# Tuning a minibinder against a DNA methyltransferase

The target is methylated-DNA--[protein]-cysteine S-methyltransferase.

Target sequence: MKKLMHKINLHLRGEIQTYHEFKIDLCKETPFQQTTLLTTRKIPIGKTLSYQALAEKINSPKSCRAVGAALSQNPLPLIIPCHRIVSKKGIGGFTAELGIELKKYLLRLENHDI

Starting binder: QSAKEAFLEFVELFKDGRFDELEEYIDEFLKENKSEKAFLREFKRYGEEYPEAFAAALLVRIYRNIKFIQ

All structures and binding effects described here are computed predictions, not laboratory measurements.

## Methionine in place of Phe14, leucine in place of Lys15, phenylalanine in place of Leu58, glutamine in place of Leu59

What happens when hydrophobic contacts change together? In the binder's first helix, Phe14 meets target Asn9 and Lys15 grazes target Arg13. In the fourth, Leu58 rests against target Leu12, Pro77, Leu78 and Leu102, and Leu59 against target Met5 and Ile8.

Predicted affinity falls sharply, and no reliable complex emerges. Extra bulk and polarity may disturb this greasy patch.

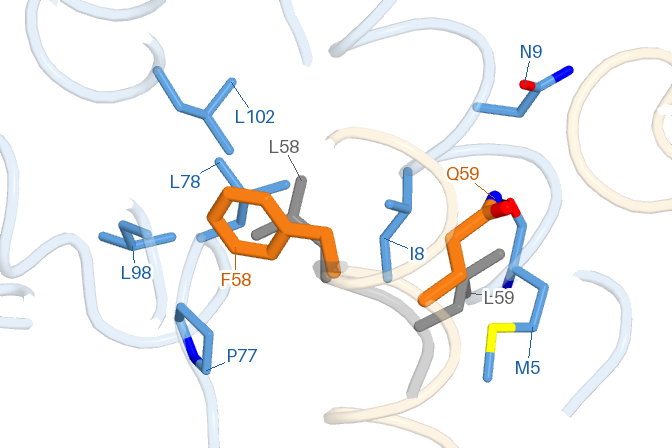
Phenylalanine in place of Leu58 and glutamine in place of Leu59 near target Met5, Ile8 and Pro77, with old side chains gray, new ones orange and target residues blue. Here and below, any dashes link polar atoms that lie close in one sampled model; some don't hold up in repeat predictions, and the text doesn't count them.

## Tyrosine in place of Phe19

Does a hydroxyl matter on this second-helix ring, which lies against target Met5 and His6?

The substitution is predicted to boost binding, and this mutant becomes the parent. Tyr19 keeps those contacts, reaches target Lys2 and hydrogen-bonds to target His6 and Asn9. The hydroxyl probably satisfies polar neighbors without sacrificing packing.

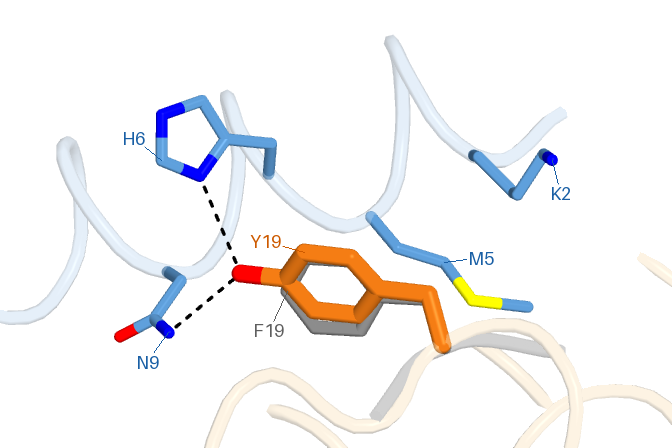
Tyrosine in place of Phe19, with target Lys2, Met5, His6 and Asn9.

## Tryptophan in place of Ile62

How does a large ring fare where fourth-helix Ile62 meets target Leu4, Leu76 and Pro77?

It is expected to reduce affinity greatly. Trp62 adds target Ile8 and Leu78 and hydrogen-bonds to the target's Pro77 backbone, but binder Leu58 loses target Leu12 and binder Asp20 no longer packs against target Lys2. The ring may wedge the surfaces apart.

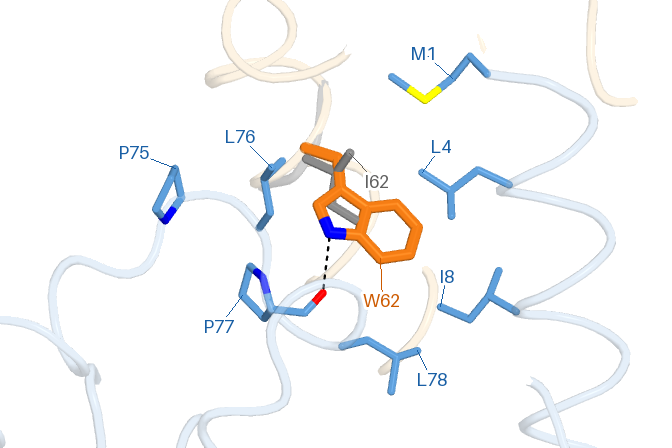
Tryptophan in place of Ile62, with target Leu4, Ile8, Leu76 and Pro77.

## Lysine in place of Glu49, methionine in place of Pro51, valine in place of Asn65, tyrosine in place of Phe68

What follows from altering both ends of the fourth helix? Binder Pro51 brushes target Leu12 and Tyr105, while Asn65 hydrogen-bonds to the target's Pro75 backbone. Binder Phe68 pairs backbones with target Asp25 and contacts target Leu26, Glu29, Pro75 and Leu76. Third-helix Glu49 has no steady partner.

Computed binding goes down steeply. Met51 meets target Tyr105, but Tyr68 disengages and Val65 lacks the hydrogen bond, whose loss may loosen this end.

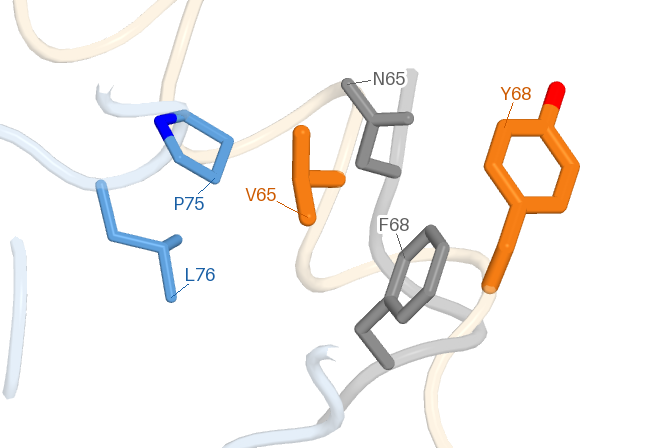
Tyrosine in place of Phe68 and valine in place of Asn65 near target Pro75 and Leu76, with the old binder overlaid on the new pose.

## Tyrosine in place of Phe54

What does a hydroxyl do on this fourth-helix ring, set against target Glu101, Leu102 and Tyr105?

It is predicted to be neutral, so the parent stays. Tyr54 keeps the same neighbors, and its hydroxyl apparently finds no partner.

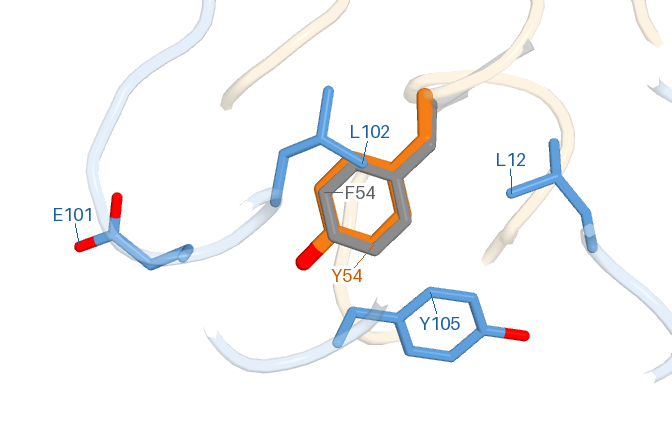
Tyrosine in place of Phe54, with target Glu101, Leu102 and Tyr105.

## Serine in place of Phe14, aspartate in place of Glu23, alanine in place of Glu36, glutamine in place of Leu58

How do smaller or more polar residues behave? Binder Phe14 touches target Ile8 and Asn9, second-helix Glu23 touches target Met5, third-helix Glu36 adjoins the like-charged target Glu97, and Leu58 occupies the hydrophobic patch.

The mutant is predicted to be strongly deleterious, with no dependable pose. Burying glutamine's amide among leucines is one plausible cost.

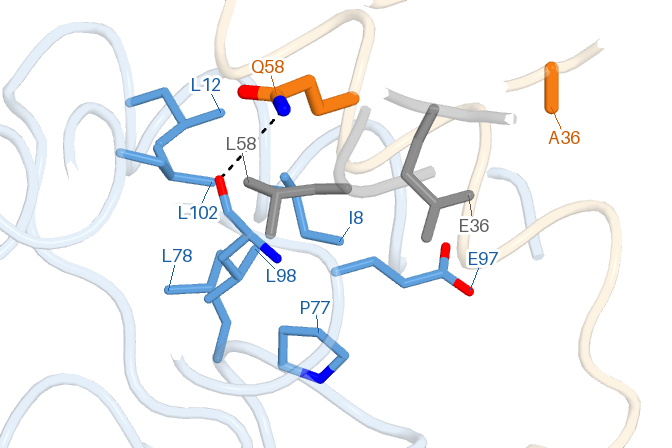
Glutamine in place of Leu58 and alanine in place of Glu36, with target Leu12, Glu97 and Leu102.

## Serine in place of Asp20, alanine in place of Glu49, arginine in place of Leu58, tyrosine in place of Phe68

What if the charges are redistributed? Second-helix Asp20 forms a salt bridge with target Lys2. Binder Glu49 is free, Leu58 sits among target leucines, and Phe68 borders target Glu29.

Predicted affinity falls a long way. Ser20 hydrogen-bonds to target Lys2 and Tyr68 to target Glu29, but Arg58 retains only target Pro77. Its charge probably suits that patch poorly.

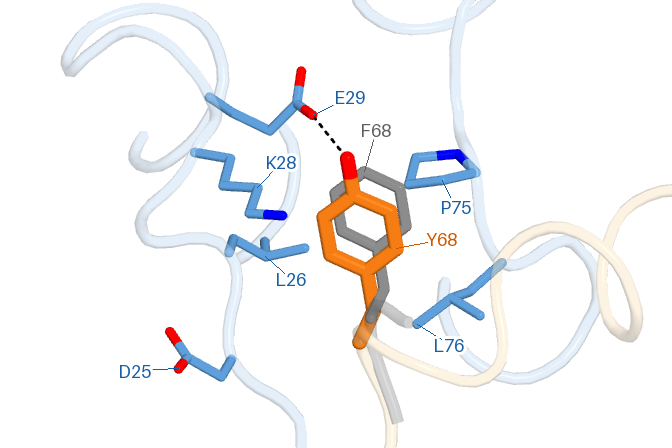
Tyrosine in place of Phe68, with target Asp25, Leu26, Glu29 and Leu76.

## Arginine in place of Tyr19, methionine in place of Leu22, isoleucine in place of Phe54, alanine in place of Phe68

How much do the binder's rings matter? Tyr19 bonds to target His6 and Asn9, Phe54 meets target Tyr105, and Phe68 covers target Leu26 and Leu76. Second-helix Leu22 touches target Met5.

Computed binding goes down drastically, leaving no trustworthy pose. Removing these rings together likely strips away too much packing.

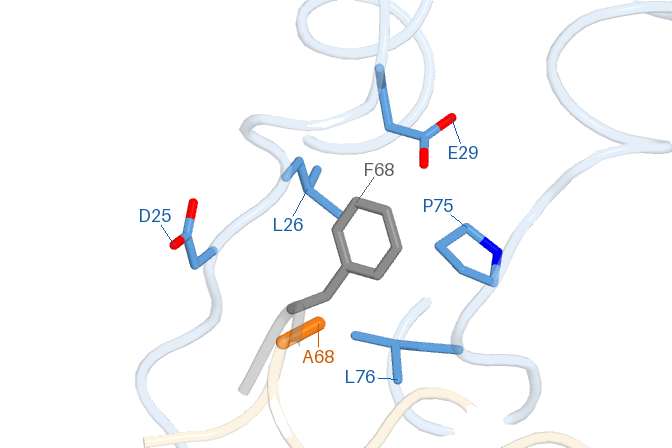
Alanine in place of Phe68, with target Leu26, Pro75 and Leu76.

## Serine in place of Phe14, valine in place of Leu40, valine in place of Ala55, valine in place of Tyr63

What do compact side chains offer? Binder Phe14 contacts target Ile8 and Asn9, and third-helix Leu40 grazes target Glu97. In the fourth helix, Ala55 brushes target Leu12 and Tyr63 covers target Met1 and Met5.

The set is predicted to diminish binding severely. Ser14 hydrogen-bonds to target Asn9, Val40 reaches target Leu98, and Val55 meets target Asn9 and Leu12. Val63 hardly reaches target Met5, however, so lost aromatic coverage may outweigh these gains.

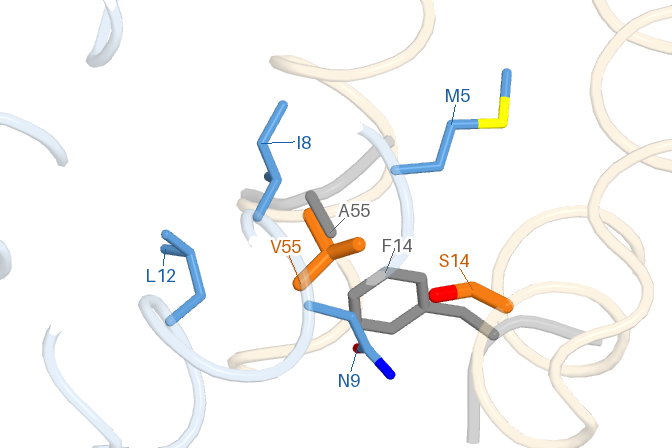
Serine in place of Phe14 and valine in place of Ala55, with target Ile8, Asn9 and Leu12.

## Glutamate in place of Lys44, alanine in place of Glu49, valine in place of Ile69, glutamate in place of Gln70

How sensitive is the binder's tail? Ile69 touches target Leu76, and Gln70 pairs backbones with target Lys23. Third-helix Lys44 and Glu49 lack steady partners.

Predicted affinity falls markedly. Val69 shifts to target Asp25 and Glu70 lets go. Added negative charge near that aspartate may help dislodge the tail.

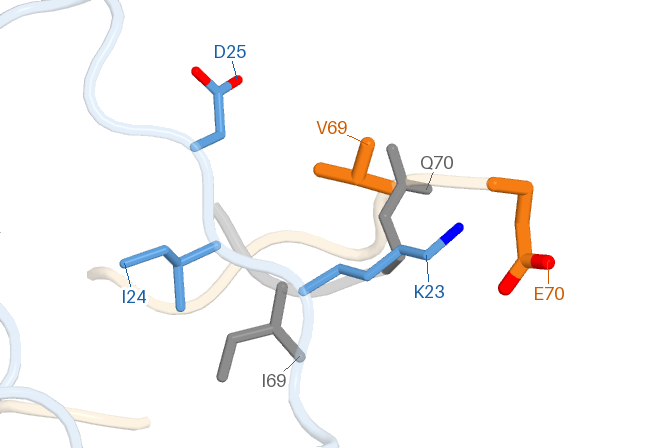
Valine in place of Ile69 and glutamate in place of Gln70 near target Lys23 and Asp25, with the old binder overlaid on the new pose.

## Tyrosine in place of Glu36, leucine in place of Pro51, proline in place of Arg61, methionine in place of Gln70

What comes of exchanging fourth-helix Arg61, which salt-bridges target Glu97, hydrogen-bonds to the target's Asn74 backbone and touches target Pro77? Binder Glu36 also adjoins target Glu97, Pro51 skims target Leu12 and Tyr105, and Gln70 pairs with target Lys23.

This mutant is expected to reduce affinity. Met70 preserves the backbone pairing and Leu51 meets target Tyr105, but Tyr36 finds no partner. Pro61 keeps only target Pro77 and may distort the helix.

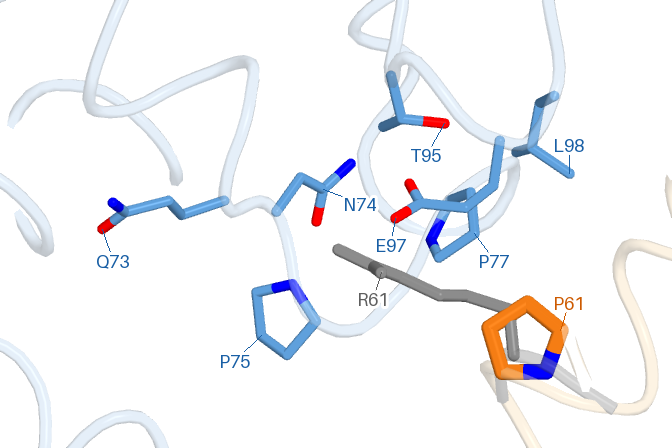
Proline in place of Arg61, with target Asn74, Pro77 and Glu97.

## Leucine in place of Lys15, phenylalanine in place of Tyr19, arginine in place of Ala55, isoleucine in place of Arg61

What happens when polar groups move around? Binder Lys15 and Ala55 lightly touch target Arg13 and Leu12, respectively. Binder Tyr19 bonds to target His6 and Asn9, and Arg61 to target Asn74 and Glu97.

Computed binding goes down heavily, without a credible pose. The useful hydroxyl is gone, and Arg55 may crowd target Leu12.

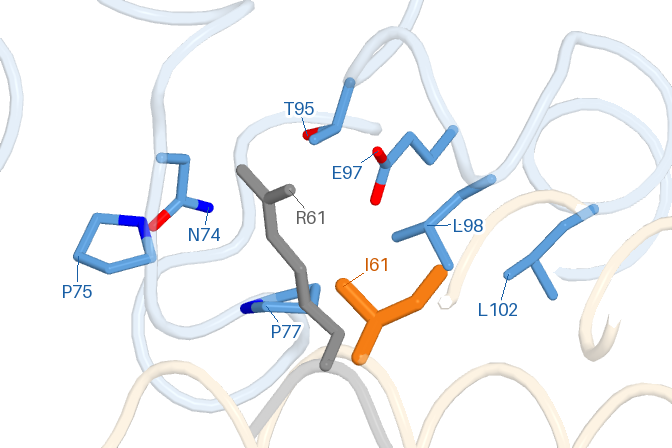
Isoleucine in place of Arg61 near target Asn74, Pro77 and Glu97, with the mutant overlaid on the parent's pose.

## Valine in place of Phe14, glutamate in place of Gly17, phenylalanine in place of Arg61, leucine in place of Ile69

How does a ring compare with binder Arg61 and its bonds to target Asn74 and Glu97? Binder Phe14 meets target Ile8 and Asn9, Ile69 meets target Leu76, and Gly17, in a loop, has no steady contact.

The combination is expected to enhance affinity and becomes the parent. Phe61 spreads across target Pro75, Pro77, Glu97 and Leu98, while Glu17 salt-bridges target Arg13. Val14 keeps a backbone hydrogen bond to target Asn9, and Leu69 adds target Ile79. Broader packing and the new charge pair may share the credit.

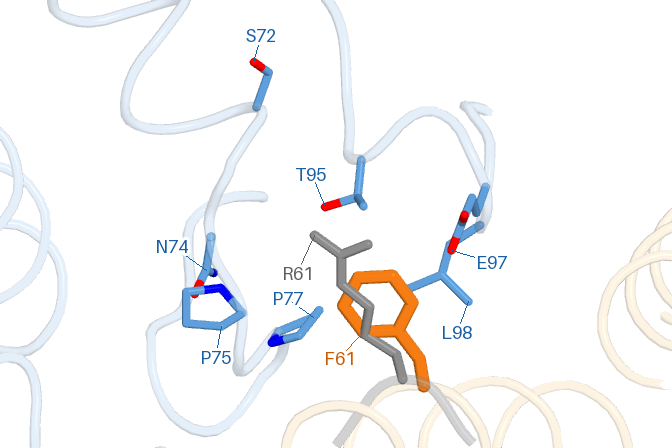
Phenylalanine in place of Arg61, with target Pro75, Pro77, Glu97 and Leu98.

## Lysine in place of Pro51, isoleucine in place of Leu58, isoleucine in place of Leu59, histidine in place of Phe61

Does exact shape matter along the fourth helix? Binder Pro51 grazes target Leu12 and Tyr105, Leu58 and Leu59 flank target Ile8, and Phe61 covers target Pro75 and Pro77.

Predicted affinity barely moves, and the parent is retained. Lys51 reaches target Leu12 and Arg13, the isoleucines still contact target Ile8, and His61 hydrogen-bonds to the target's Asn74 backbone. Similar size and chemistry at the central positions probably preserve the fit.

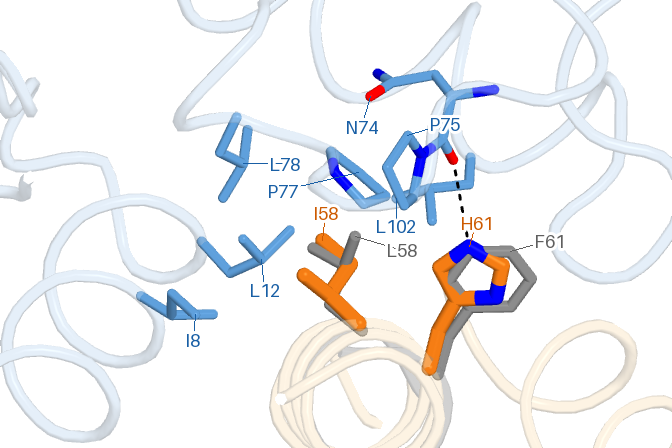
Histidine in place of Phe61 and isoleucine in place of Leu58, with target Ile8, Asn74 and Pro77.

## Isoleucine in place of Leu22, lysine in place of Leu58, lysine in place of Arg64, arginine in place of Lys67

What about lysine where binder Leu58 meets target Ile8, Leu12, Pro77 and Leu102? Binder Leu22 touches target Met5, while fourth-helix Arg64 salt-bridges target Glu97 and Lys67 skims target Asp25.

The mutant is predicted to be highly deleterious and yields no reliable complex. The other substitutions are conservative, making buried charge at position 58 the likeliest cause.

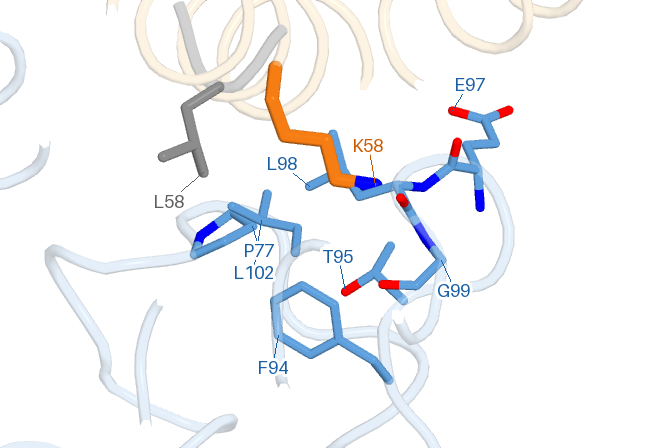
Lysine in place of Leu58 near target Pro77, Leu98 and Leu102, with the mutant overlaid on the parent's pose.

## Tyrosine in place of Glu36, serine in place of Tyr50, isoleucine in place of Leu59, tyrosine in place of Phe68

How do previously tried substitutions behave in new company? Binder Glu36 and loop residue Tyr50 have no steady contacts here. Binder Leu59 meets target Met5 and Ile8, and Phe68 lies beside target Glu29.

Predicted affinity rises, making this mutant the parent. Tyr36 hydrogen-bonds to target Glu97 and Tyr68 to target Glu29, while Ile59 keeps its packing and Ser50 stays free. Hydroxyls plausibly suit these acidic edges, although their earlier appearances in poorer mutants suggest that context matters.

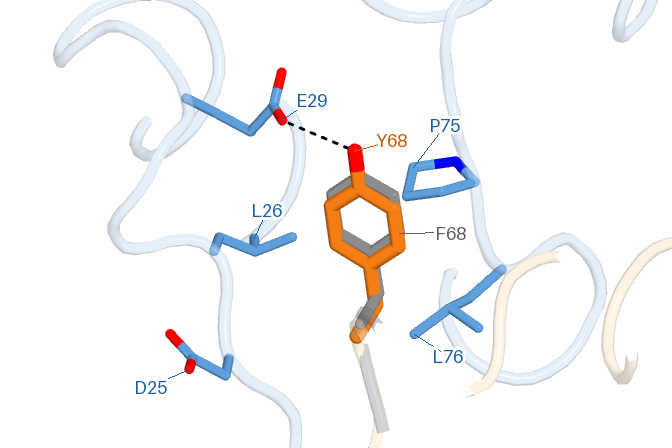
Tyrosine in place of Phe68, with target Asp25, Leu26, Glu29 and Pro75.

## Tryptophan in place of Tyr19, methionine in place of Phe43, phenylalanine in place of Leu58, valine in place of Asn65

What do larger rings bring? Binder Tyr19 hydrogen-bonds to target His6 and Asn9, and Asn65 to the target's Pro75 backbone. Binder Leu58 fills the hydrophobic patch, and third-helix Phe43 grazes target Leu98.

Computed binding goes down sharply. Met43 settles against target Leu98 and Phe58 extends to target Phe94 and Leu106, but Trp19 and Val65 lack their predecessors' hydrogen bonds. Extra packing apparently cannot compensate, and may itself cause crowding.

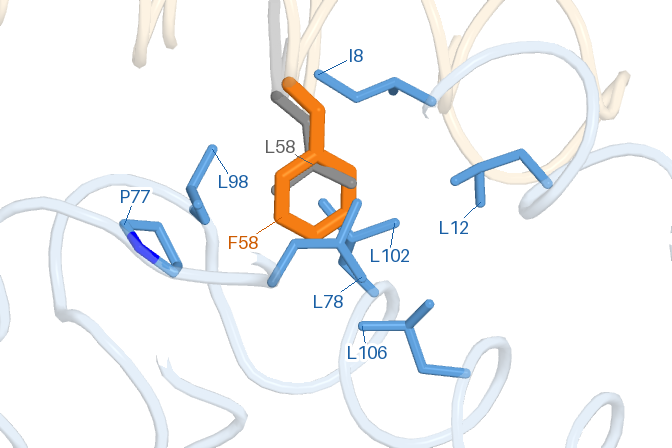
Phenylalanine in place of Leu58, with target Leu12, Pro77, Leu102 and Leu106.

## Proline in place of Ala57, valine in place of Ile59, isoleucine in place of Tyr68, phenylalanine in place of Leu69

What if the ring moves along by one position? Binder Tyr68 bonds to target Asp25 and Glu29, and Leu69 touches target Leu76. Within the fourth helix, Ala57 brushes target Leu98 and Ile59 meets target Met5 and Ile8.

These substitutions are predicted to diminish binding greatly. Val59 and Pro57 keep their neighbors, but Ile68 moves to target Phe22, Leu76 and Ile79, while Phe69 pairs backbones with target Lys23. The tail appears to slip out of register, and proline may strain the helix.

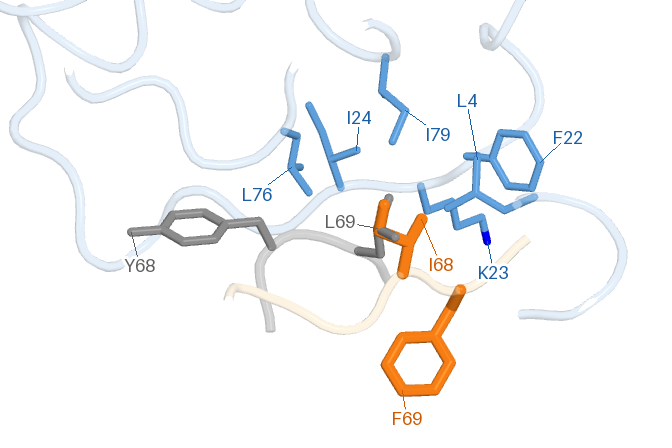
Isoleucine in place of Tyr68 and phenylalanine in place of Leu69 near target Phe22, Lys23 and Leu76, with the old binder overlaid on the new pose.

## What the target wants from a binder

The best design carries Val14, Glu17, Tyr19, Tyr36, Ser50, Ile59, Phe61, Tyr68 and Leu69, and its predicted affinity is far above that of the starting binder.

Final binder: QSAKEAFLEFVELVKDERYDELEEYIDEFLKENKSYKAFLREFKRYGEESPEAFAAALIVFIYRNIKYLQ

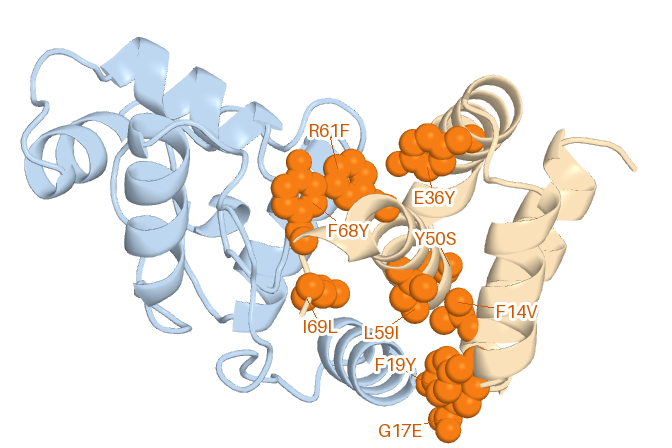
The final complex, with the target pale blue, the binder pale orange and side chains that differ from the start as orange spheres.

The predictions favor a hydrophobic fourth helix, with medium aliphatic side chains at binder positions 58, 59 and 62 facing target Met5, Ile8, Leu12, Leu76, Pro77 and Leu102. Rings suit binder position 54 against target Tyr105, position 61 over the target's prolines, and position 63 against the target's methionines.

Around that core, they favor matched polar groups. Binder Tyr19, beside target His6 and Asn9, is the only gain shown in isolation. The best design also pairs its Glu17 and Asp20 with target Arg13 and Lys2, and its Tyr36 and Tyr68 with target Glu97 and Glu29. Binder Asn65 and the tail hold the target's backbone at Pro75, Asp25 and Lys23.

The predictions disfavor tryptophan at binder position 62. Less certainly, because these substitutions came in groups, they disfavor polar, charged or aromatic residues at 58, proline inside the fourth helix, and loss of Asn65 or the ring at 68.